An asparagine sits in a loop just past the end of a helix, with hydrogen-bonding groups on offer from both its side chain and its backbone. It belongs to our target, a transcriptional regulator from Enterobacterales, and the binder facing it is an antibody Fv. The structures and binding effects here are model predictions, so experiments might tell a different story.

Target: MNEKYLGLILHHSIYYLLGYLKVKAKMTIEIKAVKEAVSLLGGQSKLARKIGVTQGAVWKWVNGLKKISPENAVLIVEATNGAVQAHELRPDLPKVFPPPTEVDNE

Starting design: VH: QVQLVESGGNVVQPGRSLRLSCTASGFTLSSYSMHWVRQAPDKGLEWVAIIYALTGITFYADSVKGRFTISRDNSKDTLYLQMNSLRAEDTAVYYCAKPSSPIRSFQGMDVWGQGTTVTVSS VL: DIQMTQSPSTLSASVGDRVTITCRASQSISKFLAWYQQKPGKAPKLLIYKASTLHSGVPSRFSGSGSGTEFTLTISGLQPDDFATYYCQQALDLFTFGQGTKVEIK

Predicted starting complex, target first:
Amino acid sequence: MNEKYLGLILHHSIYYLLGYLKVKAKMTIEIKAVKEAVSLLGGQSKLARKIGVTQGAVWKWVNGLKKISPENAVLIVEATNGAVQAHELRPDLPKVFPPPTEVDNE
Amino acid sequence: QVQLVESGGNVVQPGRSLRLSCTASGFTLSSYSMHWVRQAPDKGLEWVAIIYALTGITFYADSVKGRFTISRDNSKDTLYLQMNSLRAEDTAVYYCAKPSSPIRSFQGMDVWGQGTTVTVSS
Amino acid sequence: DIQMTQSPSTLSASVGDRVTITCRASQSISKFLAWYQQKPGKAPKLLIYKASTLHSGVPSRFSGSGSGTEFTLTISGLQPDDFATYYCQQALDLFTFGQGTKVEIK
Repeated sequence: MNEKYLGLILHHSIYYLLGYLKVKAKMTIEIKAVKEAVSLLGGQSKLARKIGVTQGAVWKWVNGLKKISPENAVLIVEATNGAVQAHELRPDLPKVFPPPTEVDNE
Repeated sequence: QVQLVESGGNVVQPGRSLRLSCTASGFTLSSYSMHWVRQAPDKGLEWVAIIYALTGITFYADSVKGRFTISRDNSKDTLYLQMNSLRAEDTAVYYCAKPSSPIRSFQGMDVWGQGTTVTVSS
Repeated sequence: DIQMTQSPSTLSASVGDRVTITCRASQSISKFLAWYQQKPGKAPKLLIYKASTLHSGVPSRFSGSGSGTEFTLTISGLQPDDFATYYCQQALDLFTFGQGTKVEIK
């Protein structure tokens, strides 16, 4: 086997793995964030009622079946008084919801 | 300098209405969720209402729900509290307050006005 | 409805004393608690938010601790300026103040 081609194959495999882990980490962050909002407010029905959606919509978010719309992400932020933030609910939208600066720590 | 100034407090009879104003300076009112908090004579603080910055959605304490309306005029940097069907138990000093963070409303209210007094008596 | 109960209602102390005020929530509020100081005829002043974070300009003799349902405000080395009424406030689900603790000169 040519060592140059083996090095290229390993590099490409690492590249795909890093891409997969990055996508999975973002999905985990989204689900964890909405679960935190649900936990803080005392249940899916209570969150749903406070932000004006159905409990079924919240259930779909918690189970990763639908992404939270930008409008609903803002509603969740305000419903939790900012304890859960929009960049956590939609980390895939960094231009709309920028992550916090260094002032907010780690 | 960041400042809030309340006005419109008065002595009124039960069942009447009043509108309180809170004028902001040194910051953009629309960037922050804004509160009304009241304190009856020789009593503790009671949260009254919030208007959230981003959505404009309002919430009220149960004691005032259906009677009071919080609103704002962002072109005048002014917050309002419309108080209808006033009762003797609404007698209090009314403060407007700004949270320290535009996003994290849990970070407490760091700027308060000096208050405006509402007295409801026959 | 999250209710907040402070103890004691009144506390007599001398300059230099260590003073502890407790605040109890009717259900978990995580760390979403603030402390305020108020003097007669004046608006409240924010001291602490998120249970233990000192607000800008607050003297280091003030400290806060707790999470869940039980919280404390401690004043180490009480000063003449510290004779006031202190309020806790939950900021998780809307907002609720405790009934206050008056710190009086002994």

Numbering runs sequentially along each chain, with no antibody scheme. Binder residues are marked VH or VL, and unmarked ones are the target's.

That asparagine is Asn81. At the start it hydrogen-bonds with VH Tyr52 and with the backbones of VH Ser105 and Phe106 in CDR-H3 and VL Ala91, Leu92 and Leu94 in CDR-L3. Nearby, CDR-H2 lies against the helix bearing Val74, Leu75 and Glu78. Each mutant is built on, and compared with, the best design so far: the incumbent.

Q: Is there any binding benefit from VH A53R/L54K/S105T?

A: None. It's a large predicted liability. In the incumbent, VH Leu54 rests on Val74 and Glu78, VH Ala53 grazes Glu78, and VH Ser105 fits against Asn81. The mutant yields no reliable pose. Long, charged side chains may suit this partly greasy helix poorly, but any of the swaps could be responsible.

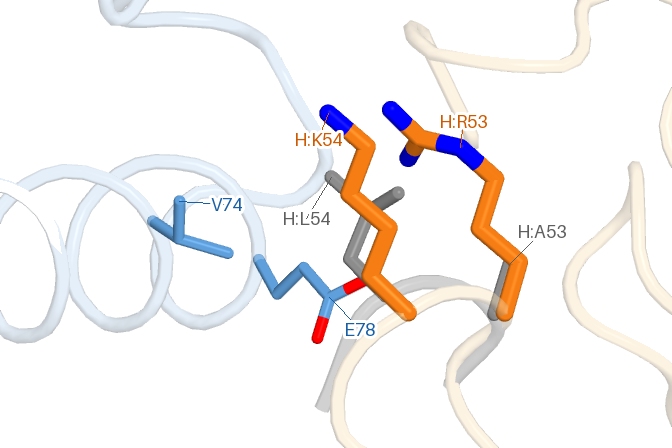
VH L54K and A53R are laid onto the earlier pose near Val74 and Glu78, with old side chains gray, new ones orange and target residues blue. Each close-up shows one of several predicted models, with close polar atoms joined by dashes; the text follows the consensus of the predictions, so the two can differ.

Q: Does VH I57R/I103R reduce affinity for the target?

A: No, predicted affinity increases, and this mutant becomes the incumbent. Both isoleucines only skim the target. In CDR-H2, VH Arg57 now lies against Leu75 and forms a salt bridge with Glu78. In CDR-H3, VH Arg103 reaches Pro100 and hydrogen-bonds to Gln85 through its backbone. Longer, polar side chains seem to bridge gaps here, outweighing some helix contacts lost by VH Leu54 and Thr55.

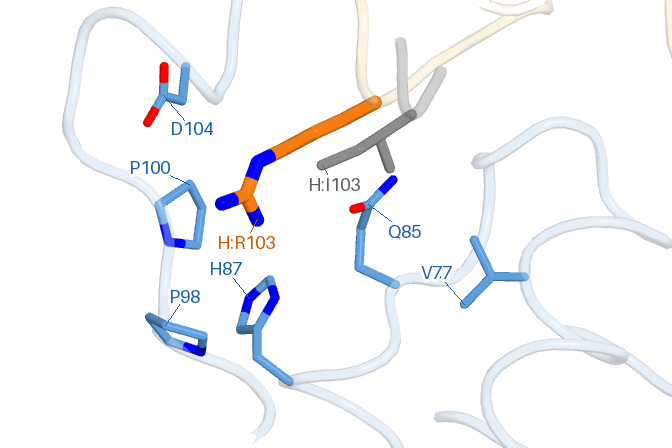
VH I103R is shown with Gln85, Pro98 and Pro100.

Q: Is binding worse or better with VH S105Q/F106H plus VL S30Y?

A: Worse, by prediction. VH Gln105 adds a hydrogen bond to the Gly82 backbone, while VH His106 trades phenylalanine's packing on Asn81 and Gly82 for another bond to the Asn81 backbone. In CDR-L1, VL Tyr30 leans on Leu40, which serine hardly reaches, and bonds to the Ser39 backbone. These contacts don't readily explain the loss.

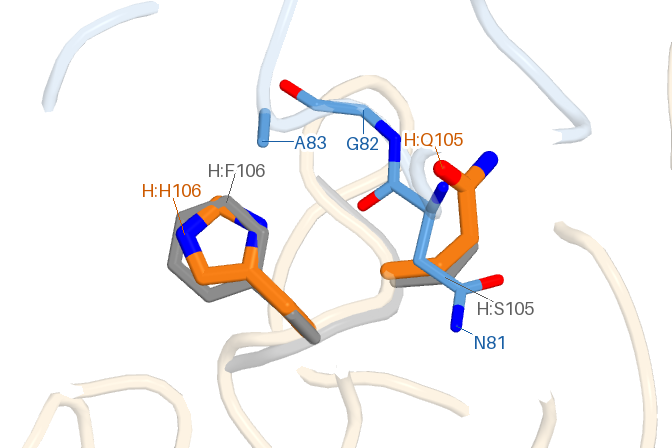
VH F106H and S105Q appear beside Asn81, Gly82 and Ala83.

Q: Is VH Y52N/R103E with VL A91N a gain or a loss for binding?

A: A large predicted loss. The swaps alter Asn81 partners in both chains, VH Tyr52 and VL Ala91, and reverse the charge of VH Arg103 beside Pro100. The model cannot place this mutant with confidence, so disruption around Asn81 is only a plausible reading.

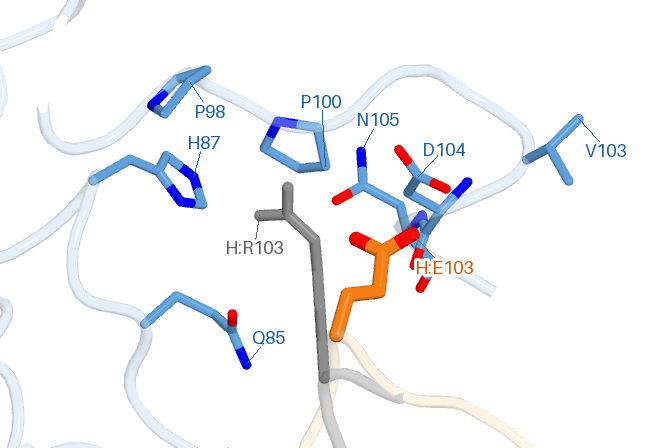
VH R103E is laid onto the earlier pose among Gln85, Pro100 and Asp104.

Q: Would VH S105P/F106Y with VL S30Y outcompete the incumbent?

A: No, it is expected to lose badly, and no dependable pose emerges. VH Ser105 and Phe106 pair backbone to backbone with Asn81. Proline lacks an amide hydrogen and restricts the chain's shape, so it could spoil that pairing, though the tyrosines may contribute too.

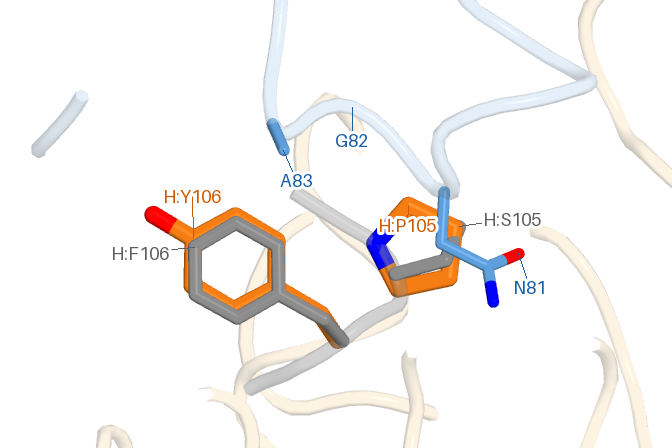
VH F106Y and S105P are drawn with Asn81, Gly82 and Ala83.

Q: Any binding benefit from VH S105Q with VL S30Y?

A: None. The computed penalty is large, and there is no trustworthy pose to inspect. The earlier mutant with these swaps plus VH F106H loses less, so histidine helps in this background. Perhaps its smaller, polar ring better accommodates a neighboring glutamine against the Asn81 loop.

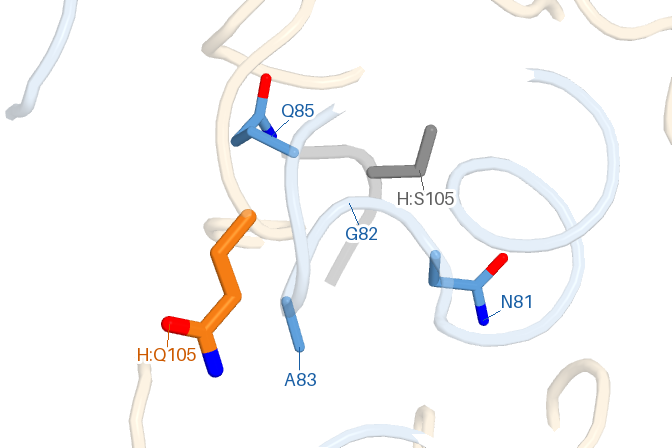
VH S105Q is laid onto the earlier pose near Asn81, Gly82 and Gln85.

Q: Does VH S100A/S105Q/F106H reduce affinity?

A: No, modelled affinity rises, and all three swaps carry forward. VH Gln105 reaches the Gly82 backbone, which the shorter serine does not, and VH His106 keeps the contact with Ala83. Both retain their backbone pairing with Asn81, and VL Leu94 regains its starting bond there. VH residue 100 has no stable target contact either way. The contrast with the earlier VH S105Q/F106H mutant could reflect adding VH S100A, omitting VL S30Y, or both.

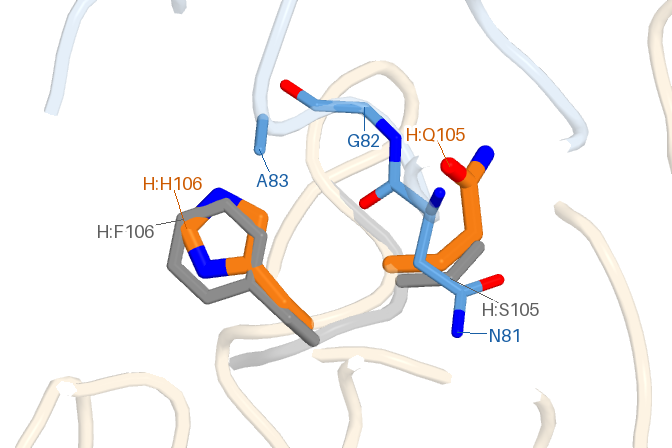
VH F106H and S105Q are shown along Asn81, Gly82 and Ala83.

Q: Is binding worse or better with VH R57N/R104H plus VL Y49K?

A: Neither; the prediction is about unchanged, and the incumbent stays. VH Asn57 replaces the Glu78 salt bridge with a hydrogen bond. VH His104 gives up arginine's bond to Gly82 and its packing on Gln85, while VL framework residue 49 merely brushes Glu106 in both forms. New packing, VH Leu54 on Val77 and VH Phe59 on Glu78, may compensate.

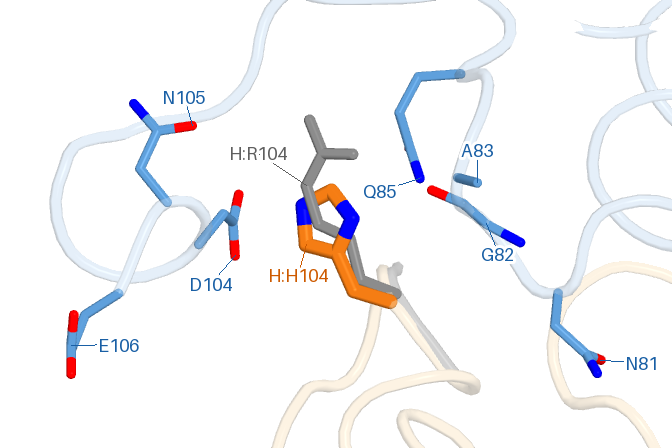
VH R104H appears with Gly82, Gln85 and Asp104.

Q: Would you call VH P102L with VL L94W a gain or a loss?

A: A predicted wash, so neither swap is kept. VL Trp94 preserves the backbone bond to Asn81 and adds packing against Lys50, while VH Leu102 loses proline's faint touch on Asp104. A contact made through the backbone can evidently survive a much bigger side chain here.

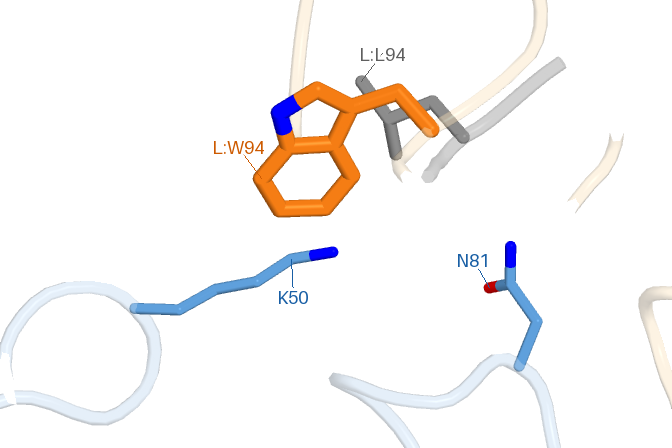
VL L94W is drawn with Lys50 and Asn81.

Q: Would VH R103S with VL Y49H/L92R outcompete the incumbent?

A: No, it is predicted to lose by a wide margin. VH Ser103 keeps the backbone bond to Gln85 but loses arginine's packing on Gln85 and Pro100 and its bond to Pro98. VL Arg92 exchanges leucine's packing on Leu40 for packing on Leu41 and bonds to both residues' backbones. VL His49 makes no lasting contact. Lost reach and a poorer hydrophobic match are both candidate causes.

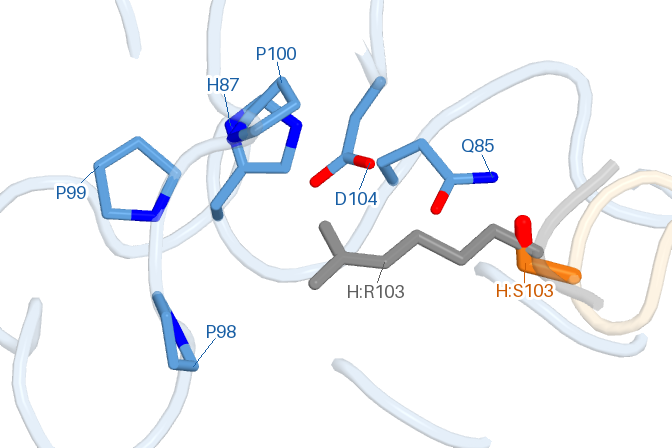
VH R103S is shown with Gln85, Pro98 and Pro100.

Q: Any binding benefit from VH R103I/Q105S?

A: None. Restoring these starting residues is a predicted liability. VH Ile103 loses the hold on Gln85, Pro98 and Pro100, VH Ser105 drops the Gly82 bond, and VH His106 slips off Ala83. VH Arg57 gains a bond to the Lys50 backbone, apparently too little to replace the longer polar pair.

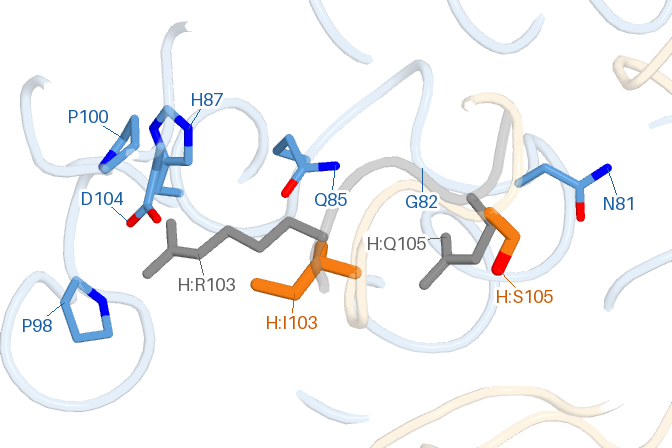
VH R103I and Q105S appear with Asn81, Gly82, Gln85 and Pro98.

Q: Does VH T55S/P99A reduce affinity?

A: No, computed affinity increases, making this the incumbent. VH Ser55 gives up threonine's packing on Glu78 but bonds to it through both hydroxyl and backbone. VH Arg57 trades its Glu78 salt bridge for a bond to the Lys50 backbone. VH residue 99 has no persistent target contact before or after, though removing proline might relax CDR-H3. Neither swap can claim the credit alone.

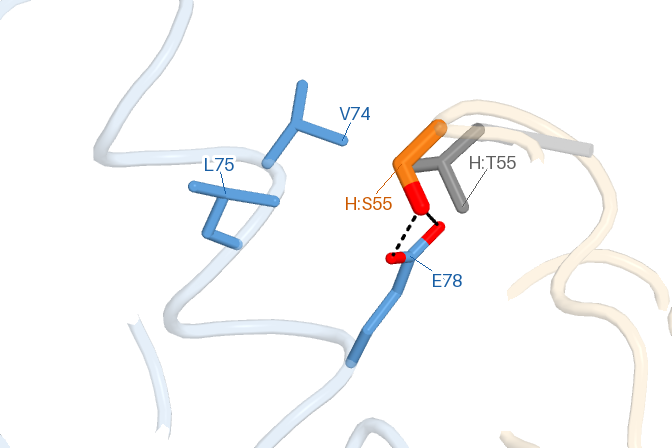
VH T55S is drawn beside Val74, Leu75 and Glu78.

Q: Is binding worse or better with VL S30Y/K31S?

A: Worse, in the model. VL Tyr30 again engages Ser39 and Leu40, and VL residue 31 stays out of steady contact. Meanwhile VL Leu92 loses its backbone bond to Asn81. That leucine also rests on Leu40, so the bulky tyrosine may be nudging their shared arrangement.

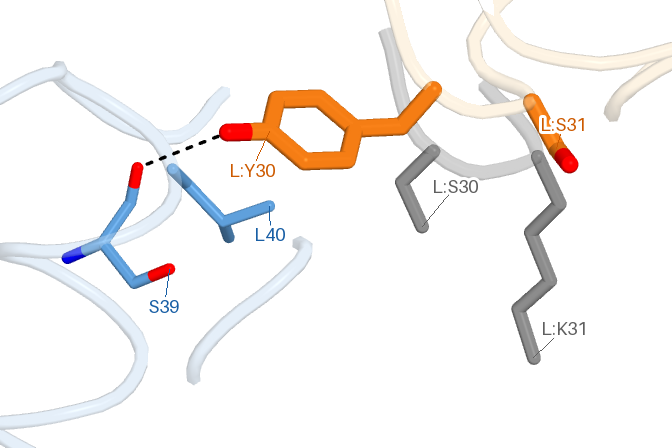
VL S30Y and K31S are shown with Ser39 and Leu40.

Q: Is VH Q107Y with VL S30Y/K31S a gain or a loss?

A: A large computed loss. The VL contacts change as before. VH Tyr107, like the glutamine it replaces, only grazes the target's tail, but neighboring VH His106 stops packing on Asn81 and Gly82. CDR-H3 gains other contacts, yet the deeper loss points to VH Q107Y as an added burden in this background, perhaps through reshaping the loop.

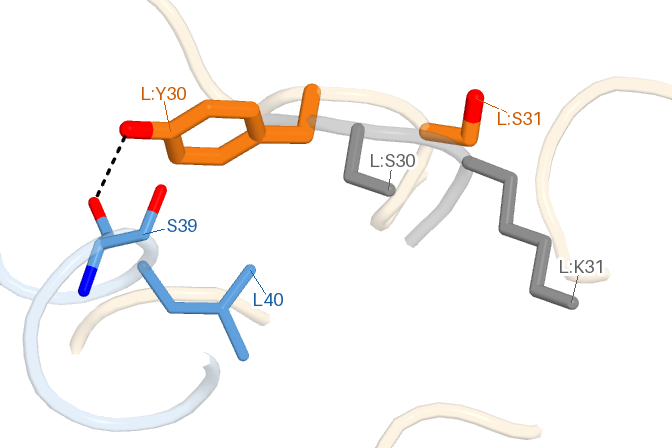
VL S30Y and K31S appear next to Ser39 and Leu40.

Q: Would VH Y52V/R103S with VL L92F outcompete the incumbent?

A: No, it is expected to fall far behind. Valine cannot supply VH Tyr52's side-chain bonds to Glu78 and Asn81, serine lacks VH Arg103's reach toward Pro98, and phenylalanine may crowd the spot where VL Leu92 meets Leu40. With the pose uncertain, these remain inferences.

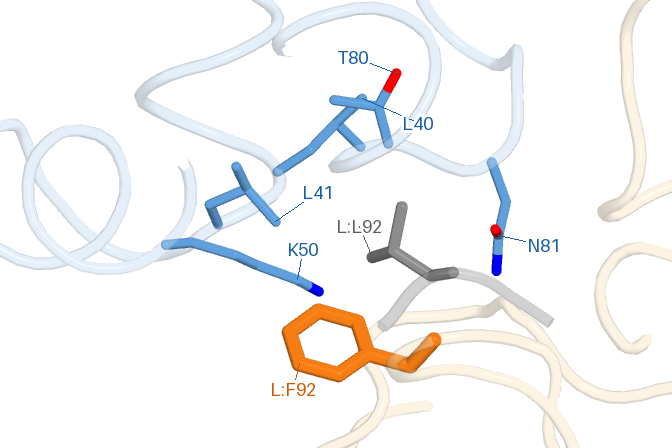
VL L92F is drawn with Leu40, Leu41 and Asn81.

Q: Any binding benefit from VH T58Q with VL S30Y?

A: None. It's a modelled liability. VH residue 58 holds no regular contact in either form. VL Tyr30 picks up Ser39 and Leu40, but VL Leu92 again loses its Asn81 bond, and VH His106 loses packing on Asn81 and Gly82 despite new CDR-H3 bonds to their backbones. The repetition casts suspicion on the tyrosine, although it is never tested alone.

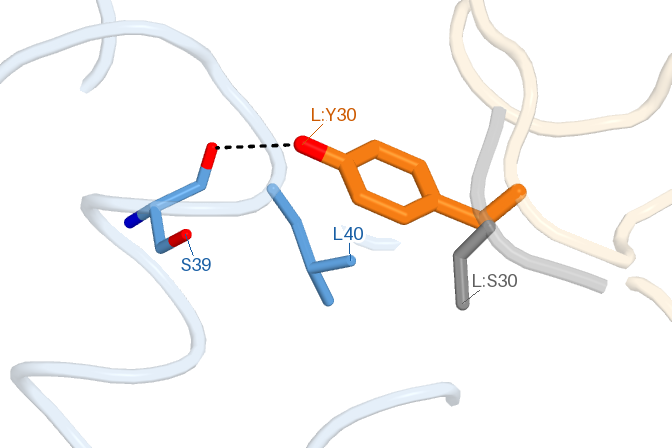
VL S30Y is shown beside Ser39 and Leu40.

Q: Does VH R103F with VL F32D reduce affinity?

A: Yes, predicted affinity drops sharply, leaving no convincing pose. VL Phe32 covers Leu40 and Ala83, a nonpolar patch likely to suit aspartate poorly. Phenylalanine also cannot reproduce VH Arg103's side-chain bond to the Pro98 backbone. Either swap could matter.

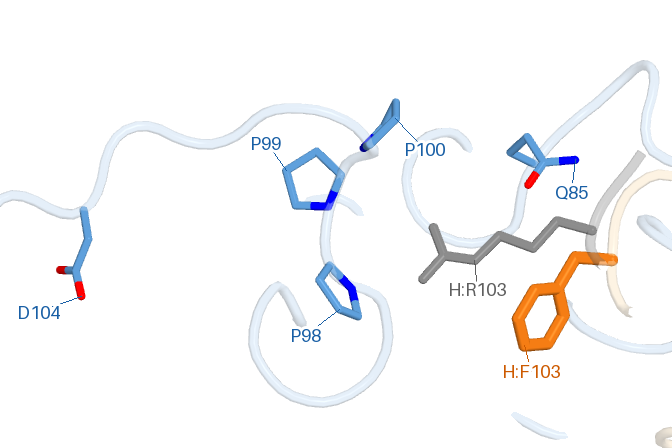
VH R103F appears among Gln85, Pro98 and Pro100.

Q: Is binding worse or better with VH Y52K/A53K?

A: Far worse, by prediction, and the contacts explain little of it. VH Lys52 reproduces tyrosine's contacts with Glu78 and Asn81, while VH Lys53 finds no steady partner. VH Arg57 loses its Lys50 bond, and CDR-H3 exchanges some contacts for others. A flexible, charged lysine may be costlier to hold in place and shield from water than a tyrosine ring.

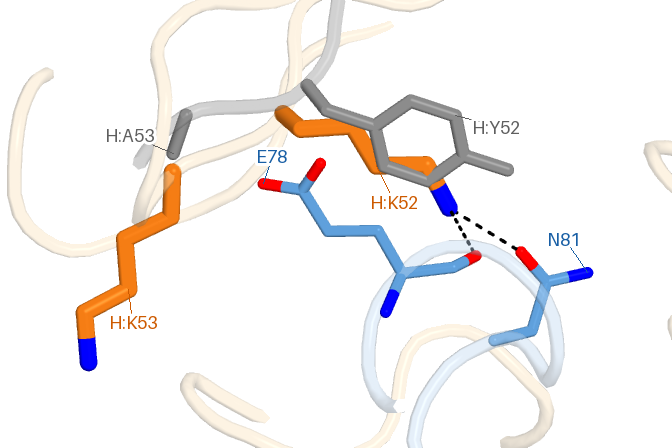
VH Y52K and A53K are drawn with Glu78 and Asn81.

The best design overall carries VH T55S/I57R/P99A/S100A/I103R/S105Q/F106H, with VL unchanged. It is predicted to bind far better than the start, with moderate confidence in the modelled interface.

Final design: VH: QVQLVESGGNVVQPGRSLRLSCTASGFTLSSYSMHWVRQAPDKGLEWVAIIYALSGRTFYADSVKGRFTISRDNSKDTLYLQMNSLRAEDTAVYYCAKAASPRRQHQGMDVWGQGTTVTVSS VL: DIQMTQSPSTLSASVGDRVTITCRASQSISKFLAWYQQKPGKAPKLLIYKASTLHSGVPSRFSGSGSGTEFTLTISGLQPDDFATYYCQQALDLFTFGQGTKVEIK

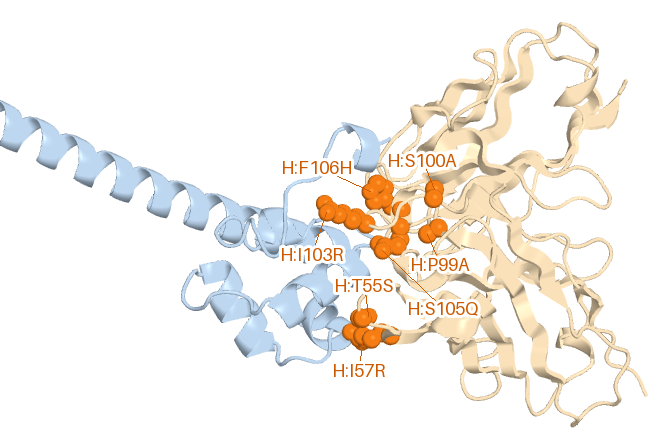
The whole final complex shows the target in pale blue and the binder in pale orange, with side chains that differ from the start as orange spheres.

So what does this target want? The predictions favor a binder that surrounds Asn81, using VH Tyr52, the ring of VL Phe95, and the backbones of VH residues 105 and 106 and VL residues 91, 92 and 94. Glutamine and histidine work as a pair at VH 105 and 106, extending the hold to Gly82. At VH 103 they favor arginine, a long hydrogen-bond donor that reaches Pro98, though every replacement comes with other swaps.

Along the helix, the favored design puts VH Leu54 on Val74, a small hydroxyl at VH 55 beside Glu78, and VH Arg57 across Leu75; a salt bridge to Glu78 appears optional. It keeps hydrophobic VL Phe32 and Leu92 against Leu40, and acidic VL Asp93 opposite Lys50.

The predictions disfavor combinations that replace VH Tyr52, crowd positive charge into VH 52 to 54, put proline at VH 105, or bring charged residues or VL Tyr30 up against Leu40. Extra contacts at the rim seem a poor trade whenever they loosen the hold on Asn81.